# Reviewing a nanobody design against CutA

The starting design is a nanobody (VHH) that sits against a helical face and neighbouring loop of the bacterial divalent-cation tolerance protein CutA. Every structure and binding outcome here is computed, and none comes from an experiment. Numbering runs sequentially along each chain.

Target sequence: MTGVEITLITVPTLEVGRTIADALVGERLAACVNILPGLVSIYRWEGAVEEDAEWLLIVKGAATRRAELEARVRQLHPYDEPEVLVIEVTDGSQSYLKWVLDESDVPSRE

Starting design: EVQLVESGGGLVQAGGSLRLSCVASGISFGLDFMAWYRQPPGNERDWVATIVGDRINYADSVKGRFTVSRDNAKNTLYLQMNSLEPEDTATYYCWDISRRIWGQGTLVTVSS

Predicted complex (target, then binder):
Amino acid sequence: MTGVEITLITVPTLEVGRTIADALVGERLAACVNILPGLVSIYRWEGAVEEDAEWLLIVKGAATRRAELEARVRQLHPYDEPEVLVIEVTDGSQSYLKWVLDESDVPSRE
Amino acid sequence: EVQLVESGGGLVQAGGSLRLSCVASGISFGLDFMAWYRQPPGNERDWVATIVGDRINYADSVKGRFTVSRDNAKNTLYLQMNSLEPEDTATYYCWDISRRIWGQGTLVTVSS
Repeated sequence: MTGVEITLITVPTLEVGRTIADALVGERLAACVNILPGLVSIYRWEGAVEEDAEWLLIVKGAATRRAELEARVRQLHPYDEPEVLVIEVTDGSQSYLKWVLDESDVPSRE
Repeated sequence: EVQLVESGGGLVQAGGSLRLSCVASGISFGLDFMAWYRQPPGNERDWVATIVGDRINYADSVKGRFTVSRDNAKNTLYLQMNSLEPEDTATYYCWDISRRIWGQGTLVTVSS
């Protein structure tokens, strides 16, 4: 148990992705967000198979902030059923894991 | 059925101002996930501004000159464009991010 989690978020545009990333890092809900282009999403929606070009956010943060992070993402995500999935980080470089916790295991201050 | 209709485009001299409107019909929720794009003649659509929840962001080329606002009672998104330059000449589109719906566009021509 490292106390670090990766949250995967799929977004419809780079601008939405940048907005979410800026909010999560600036509000210290995450230490880092990577934004990956080139995602092709194929999914079933309302009886049809849809295909969209999308972006993937890889969010690194403290597990203690999970609920607040998810709530903030729902406020900023344009979809009713957004893809927000959490993966527990079981191991990693100690200095990087510490940095993630230091930057996201502390609520926003005035 | 959701439809977006832009209006307010026209011919204006450099340095002038215009306010564009985007009226949304058939929407049962507010305008919390909307964008403005523009397509200059012979070019691809460029991003202008985005509303994402409580955050509003602008392209560097229009920051300080353009302002997005909305009137949820009228289901209308606005783009106030000040200090217009000939480079702002384009067809302007509103975009519903959640529903992936474009409006039909309104032409803005800025003469020197």

In CDR1, the binder's Phe33 rests on target Leu76, His77 and Pro78. In CDR2, Val52 covers target Val16, Thr19 and Leu76, while Asp54 and Arg55 form salt bridges with target Arg72 and Glu27. CDR3 meets target Pro78 through Ile97 and Ser98, and framework Trp47 lies against target Glu15. Each variant is built from and compared with the working design, the best so far.

## 1. Positions 33 and 52

Replacing phenylalanine 33 with leucine and valine 52 with methionine reduces predicted binding. Both original residues touch target Leu76, but the variant cannot be placed reliably, so neither replacement can be singled out.

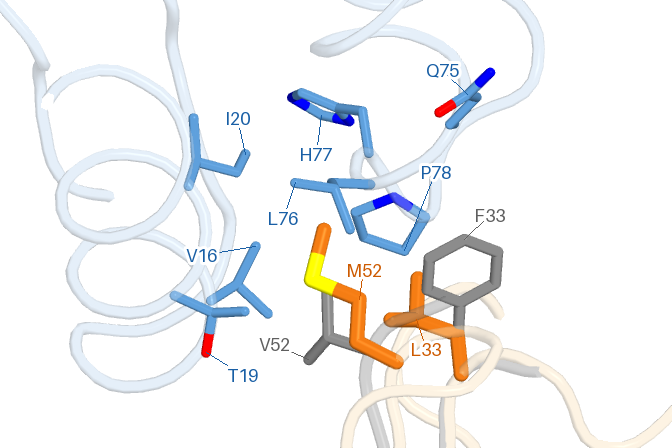
Leu33 and Met52 overlaid on the earlier pose near target Val16, Leu76 and Pro78, with old side chains gray, new ones orange and target residues blue. The close-ups each come from a single predicted structure, whose polar contacts are dashed; the description keeps to bonds found in a majority of the models.

## 2. Position 52

Valine 52 to leucine improves predicted binding and enters the working design. Leucine keeps target Val16, Thr19 and Leu76 and also reaches Ile20. Its extra carbon probably fills this largely hydrophobic patch better, although the binder's Asn57 loses its hydrogen bond to target Thr19.

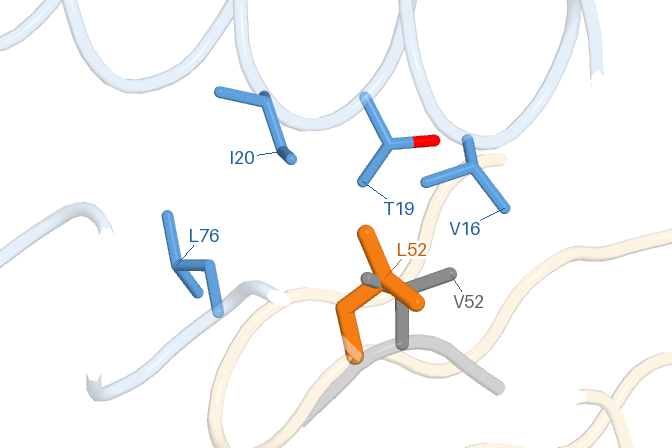
Valine 52 to leucine, with target Val16, Thr19, Ile20 and Leu76.

## 3. Positions 54, 57 and 98

Aspartate 54 to tyrosine, asparagine 57 to threonine and serine 98 to phenylalanine are expected to hurt greatly. No dependable pose emerges. The original side chains made polar contacts with target Arg72, Asp22 and the Pro78 backbone, and disturbing any of these could contribute.

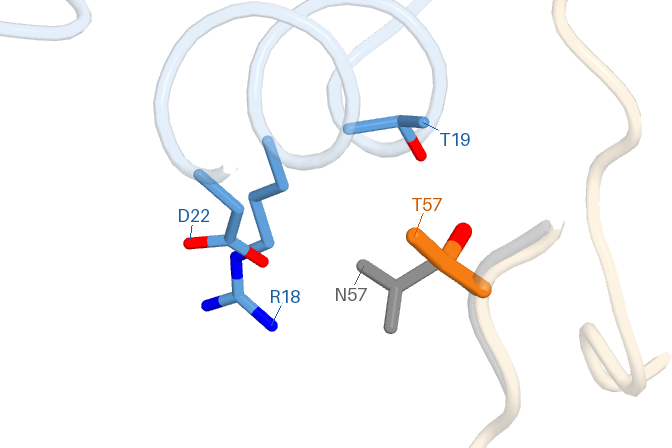
Asparagine 57 to threonine, overlaid on the earlier pose near target Arg18, Thr19 and Asp22.

## 4. Positions 33 and 50

With phenylalanine 33 to tryptophan and threonine 50 to tyrosine, predicted binding is weaker. Trp33 hydrogen-bonds to the backbone of target Leu76 and His77, and Tyr50 to target Thr13. However, the binder's Leu52 loses target Ile20 and Leu76, suggesting that the larger rings gain their contacts at the expense of hydrophobic packing.

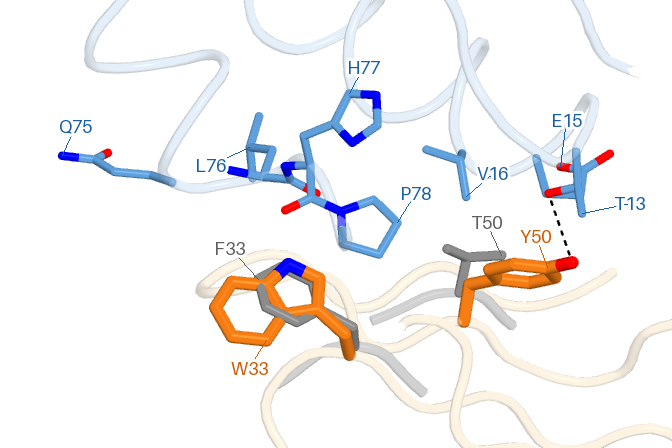
Trp33 and Tyr50, with target Thr13, Glu15, Leu76 and His77.

## 5. Positions 33 and 52

Phenylalanine 33 to isoleucine and leucine 52 to histidine are predicted to diminish binding sharply. The pose is uncertain. Polar histidine may suit the patch around target Val16 and Ile20 poorly, and isoleucine lacks the flat ring that lay on target Pro78.

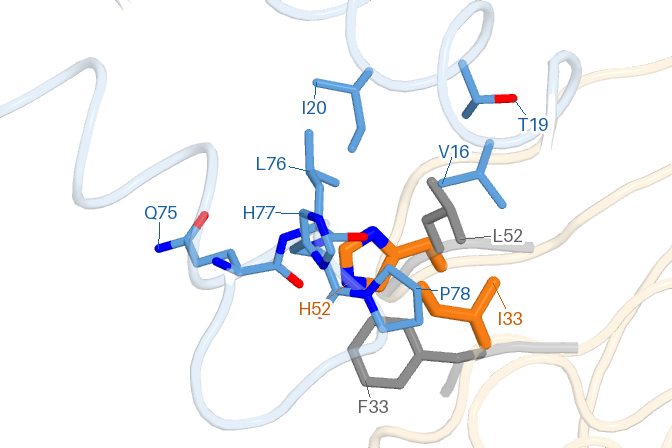
Ile33 and His52 overlaid on the earlier pose near target Val16, Ile20 and Pro78.

## 6. Positions 98 and 100

Serine 98 to arginine and arginine 100 to lysine leave predicted binding essentially unchanged, and neither is kept. Arg98 retains the backbone hydrogen bond to target Pro78, packs against that residue and pairs with target Asp80. Lys100 gives up a salt bridge to target Asp52 and a hydrogen bond to Tyr79, so gain and loss may cancel.

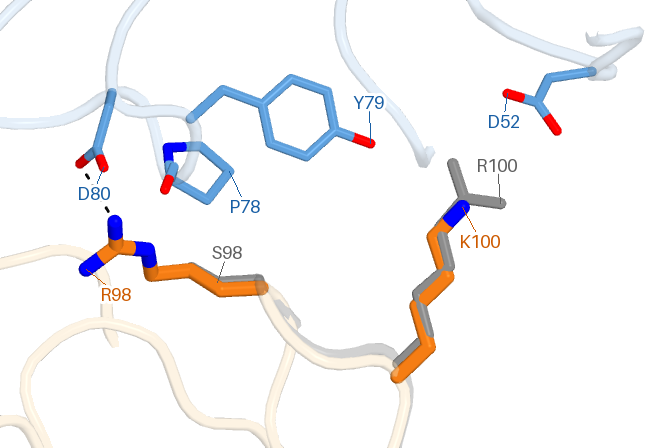
Arg98 and Lys100, with target Asp52, Pro78, Tyr79 and Asp80.

## 7. Positions 55 and 57

Predicted binding is stronger with arginine 55 to phenylalanine and asparagine 57 to glycine, and both join the working design. Arg55 paired with target Glu27 but sat near the like-charged Arg72. Phe55 instead lies along target Thr19, Asp22 and Ala23, while Gly57 gives up a hydrogen bond to Asp22. Ring packing and relief of repulsion plausibly outweigh the lost polar contacts, which include the one between binder Arg100 and target Tyr79.

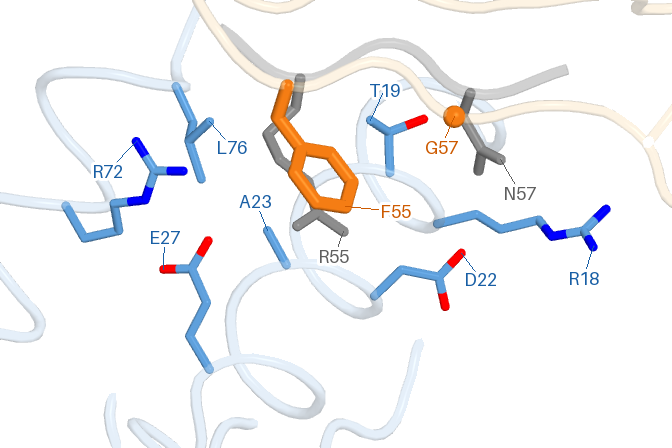
Phe55 and Gly57, with target Thr19, Asp22, Ala23, Glu27 and Arg72.

## 8. Position 56

Isoleucine 56 to valine makes no real difference to predicted binding, so isoleucine stays. Either side chain only grazes target Thr19, which probably explains why one methyl group matters so little.

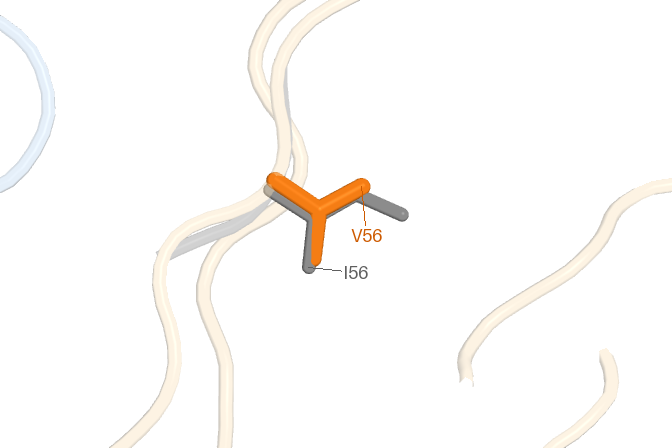
Isoleucine 56 to valine, with no target residue near enough to draw.

## 9. Positions 33 and 50

Phenylalanine 33 to glutamine and threonine 50 to tyrosine greatly reduce predicted binding. The model finds no convincing pose. Glutamine puts a polar amide where a ring covered target Leu76 to Pro78, and tyrosine may crowd the spot where Thr50 met target Val16 and Thr19.

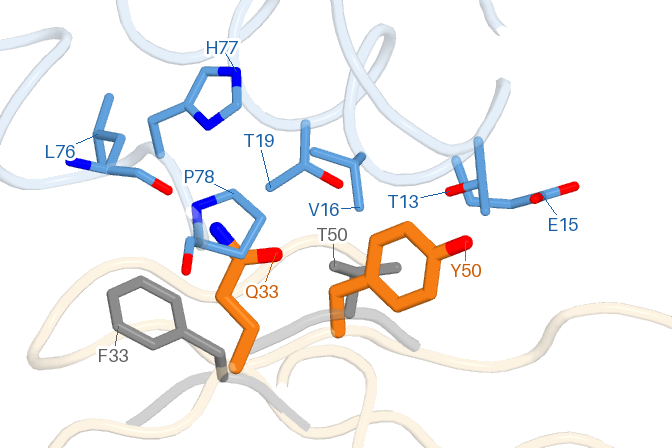
Gln33 and Tyr50 overlaid on the earlier pose near target Val16, Thr19 and Pro78.

## 10. Positions 33, 54 and 55

Phenylalanine 33 to tyrosine, aspartate 54 to serine and phenylalanine 55 to serine make predicted binding much weaker. Tyr33 preserves the ring's packing and adds a hydrogen bond to the target Gln75 backbone. The serines look the likelier cause: the salt bridge to target Arg72 and the packing on Thr19, Asp22 and Ala23 vanish, leaving Ser55 hydrogen-bonded to Arg72.

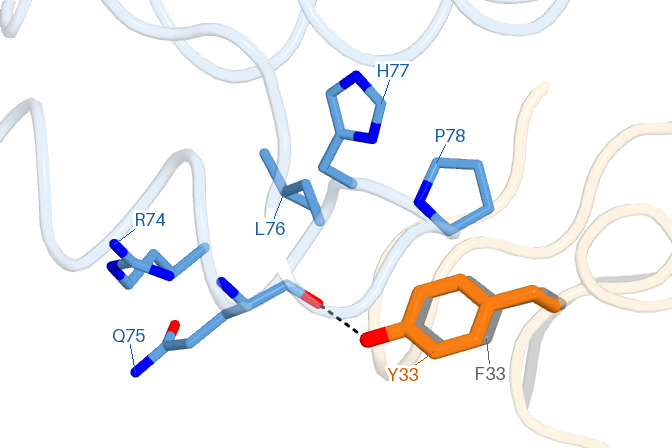
Phenylalanine 33 to tyrosine, with target Gln75, Leu76, His77 and Pro78.

## 11. Positions 33, 54 and 55

Phenylalanine 33 to glutamine, aspartate 54 to tryptophan and phenylalanine 55 to isoleucine are expected to hurt badly. Two packing rings and the charge facing target Arg72 go at once, and without a trustworthy pose their effects cannot be separated.

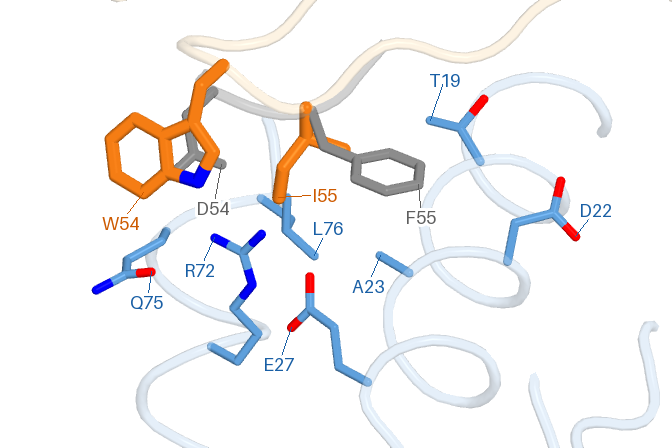
Trp54 and Ile55 overlaid on the earlier pose near target Thr19, Ala23 and Arg72.

## 12. Positions 52 and 98

After leucine 52 to tyrosine and serine 98 to threonine, predicted binding falls steeply. The complex is poorly defined. Tyrosine may be too bulky between target Val16, Ile20 and Leu76, though threonine could also disturb the hydrogen bond to target Pro78.

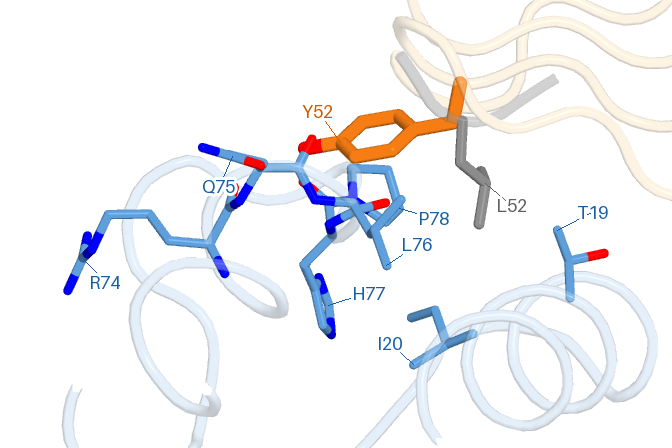
Leucine 52 to tyrosine, overlaid on the earlier pose near target Thr19, Ile20 and Leu76.

## 13. Positions 55, 56 and 57

Phenylalanine 55 to tyrosine, isoleucine 56 to glutamine and glycine 57 to proline strongly diminish predicted binding. No reliable placement is found. Exchanging flexible glycine for rigid proline might reshape the stretch of CDR2 facing target Thr19, but this remains conjecture.

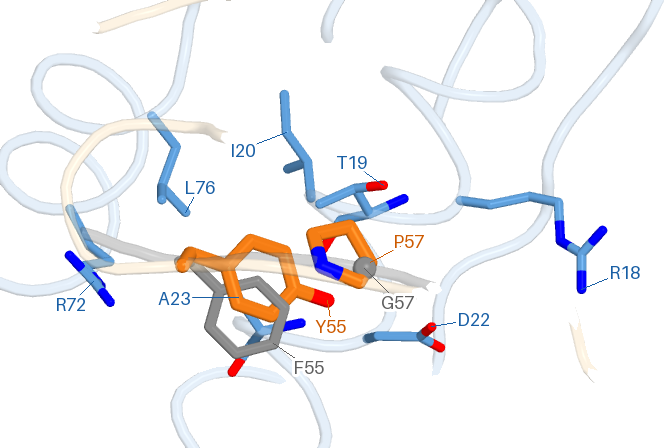
Tyr55 and Pro57 overlaid on the earlier pose near target Thr19, Asp22 and Ala23.

## 14. Positions 54 and 100

With aspartate 54 to arginine and arginine 100 to lysine, predicted binding is far weaker. Position 100 is marginal with either residue. Arg54 loses the salt bridge to target Arg72 and makes no stable contact, and the binder's Phe55 slips off target Asp22. Charge reversal beside Arg72 is the likely cause.

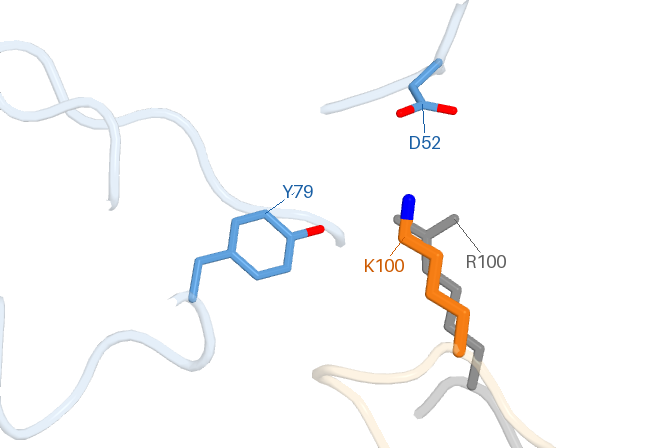
Arginine 100 to lysine, with target Asp52 and Tyr79.

## 15. Positions 32 and 98

Aspartate 32 to asparagine and serine 98 to arginine are predicted to boost binding, and both are carried forward. Position 32 has no lasting target contact before or after. Arg98 keeps the backbone hydrogen bond to target Pro78 and adds packing there and a salt bridge to Asp80. This probably supplies the gain, since unlike in variant 6 no salt bridge is surrendered, though removing the charge at 32 may also help.

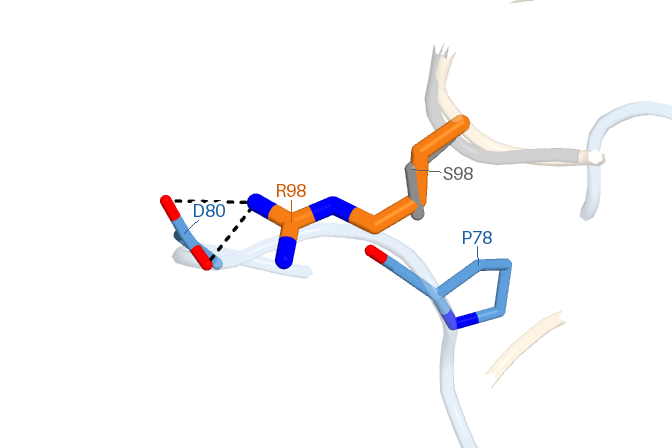
Serine 98 to arginine, with target Pro78 and Asp80.

## 16. Positions 30, 56 and 98

Glycine 30 to asparagine, isoleucine 56 to proline and arginine 98 to alanine reduce predicted binding. Positions 30 and 56 make little or no contact either way. Ala98 only brushes target Pro78 and cannot pair with Asp80, which is the most apparent explanation.

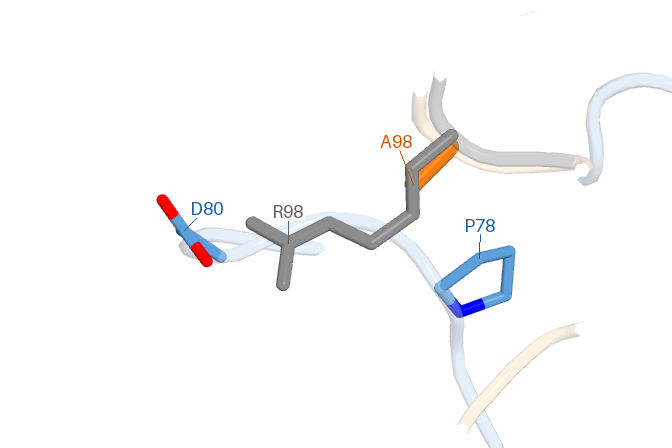
Arginine 98 to alanine, with target Pro78 and Asp80.

## 17. Positions 97 and 98

Isoleucine 97 to valine and arginine 98 to glutamate are expected to hurt severely. The shorter Val97 keeps target Pro78 but loses Val16. Glu98 forfeits arginine's contacts and brings a negative charge toward target Asp80, which probably compounds the loss.

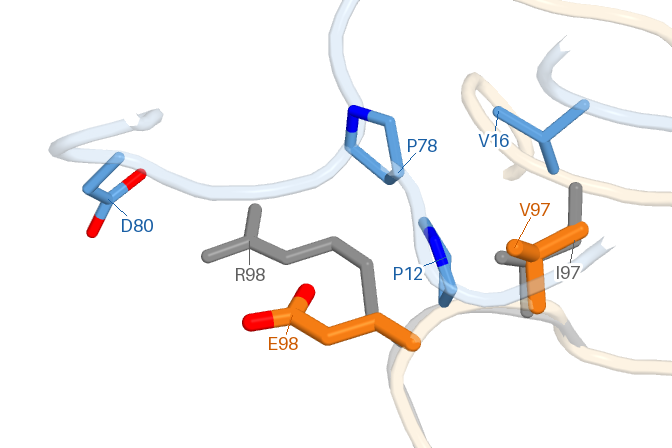
Val97 and Glu98, with target Val16, Pro78 and Asp80.

## 18. Positions 29, 53 and 100

Phenylalanine 29 to serine, glycine 53 to tyrosine and arginine 100 to lysine improve predicted binding, and all three pass into the working design. Tyr53 packs against target Gln75, which glycine scarcely reached, and the binder's Phe33 regains packing on target Leu76. Neither Ser29 nor Lys100 holds a target contact, so the added ring is the likeliest contributor, though it is not tested alone.

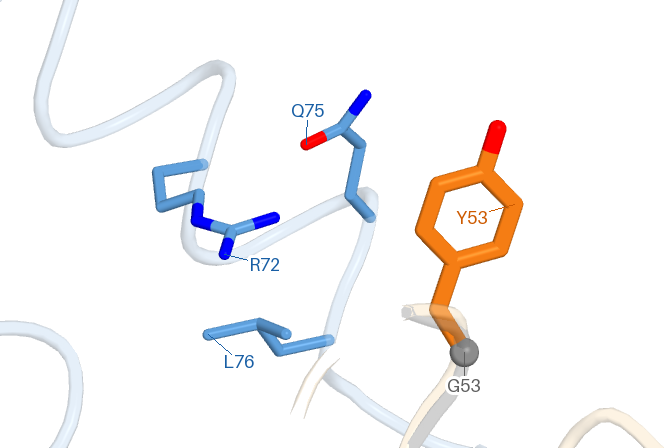
Glycine 53 to tyrosine, with target Arg72, Gln75 and Leu76.

## 19. Positions 33, 50 and 55

Phenylalanine 33 to tyrosine, threonine 50 to glycine and phenylalanine 55 to aspartate leave predicted binding much reduced. The pose is unresolved. Glycine removes a side chain that touched target Thr19, and aspartate swaps a packing ring for a charge that target Asp22 may repel.

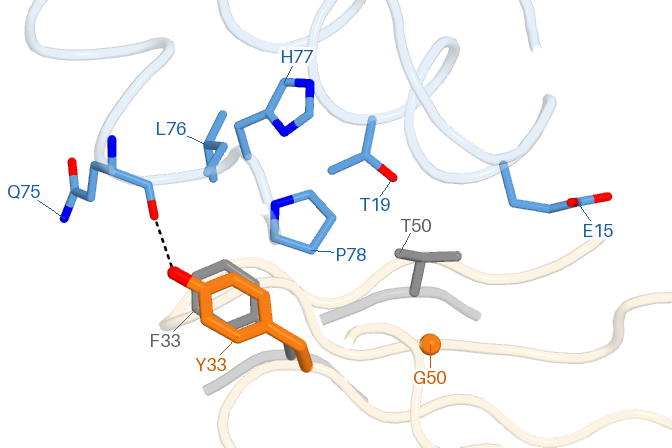
Tyr33 and Gly50, with target Thr19, Leu76, His77 and Pro78.

## What CutA favors in a binder

Variant 18 is the best design overall, with a confidently modelled interface and much stronger predicted binding than the start.

Final design: EVQLVESGGGLVQAGGSLRLSCVASGISSGLNFMAWYRQPPGNERDWVATILYDFIGYADSVKGRFTVSRDNAKNTLYLQMNSLEPEDTATYYCWDIRRKIWGQGTLVTVSS

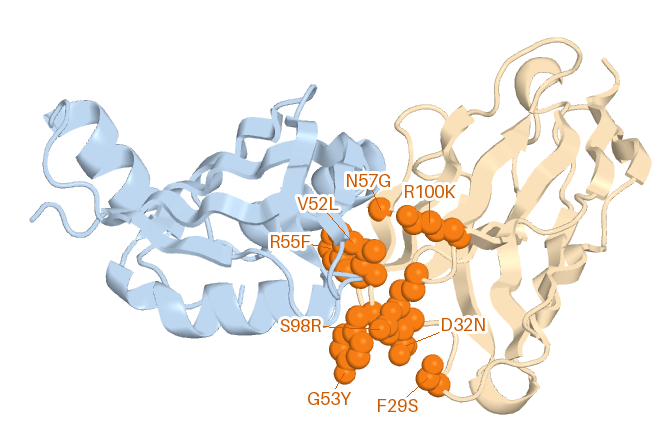
The final complex, with the target pale blue, the binder pale orange and side chains that differ from the start as orange spheres.

The predictions favor a hydrophobic centre: binder Leu52 among target Val16, Thr19, Ile20 and Leu76, Phe33 over target Leu76 to Pro78, and Ile97 spanning target Val16 and Pro78. Around it, they favor rings at binder position 55, along target Thr19 to Ala23, and at 53, against target Gln75. Framework Tyr37 and Trp47 meet target Glu15.

At the edges, the predictions favor complementary charges, with binder Asp54 facing target Arg72 and Arg98 facing target Asp80. They argue against reversing either charge, replacing Phe33, putting a ring at 50 or 52, or placing a small polar residue at 55. Most of these preferences come from combined replacements, and leucine at 52 is the only predicted gain shown in isolation.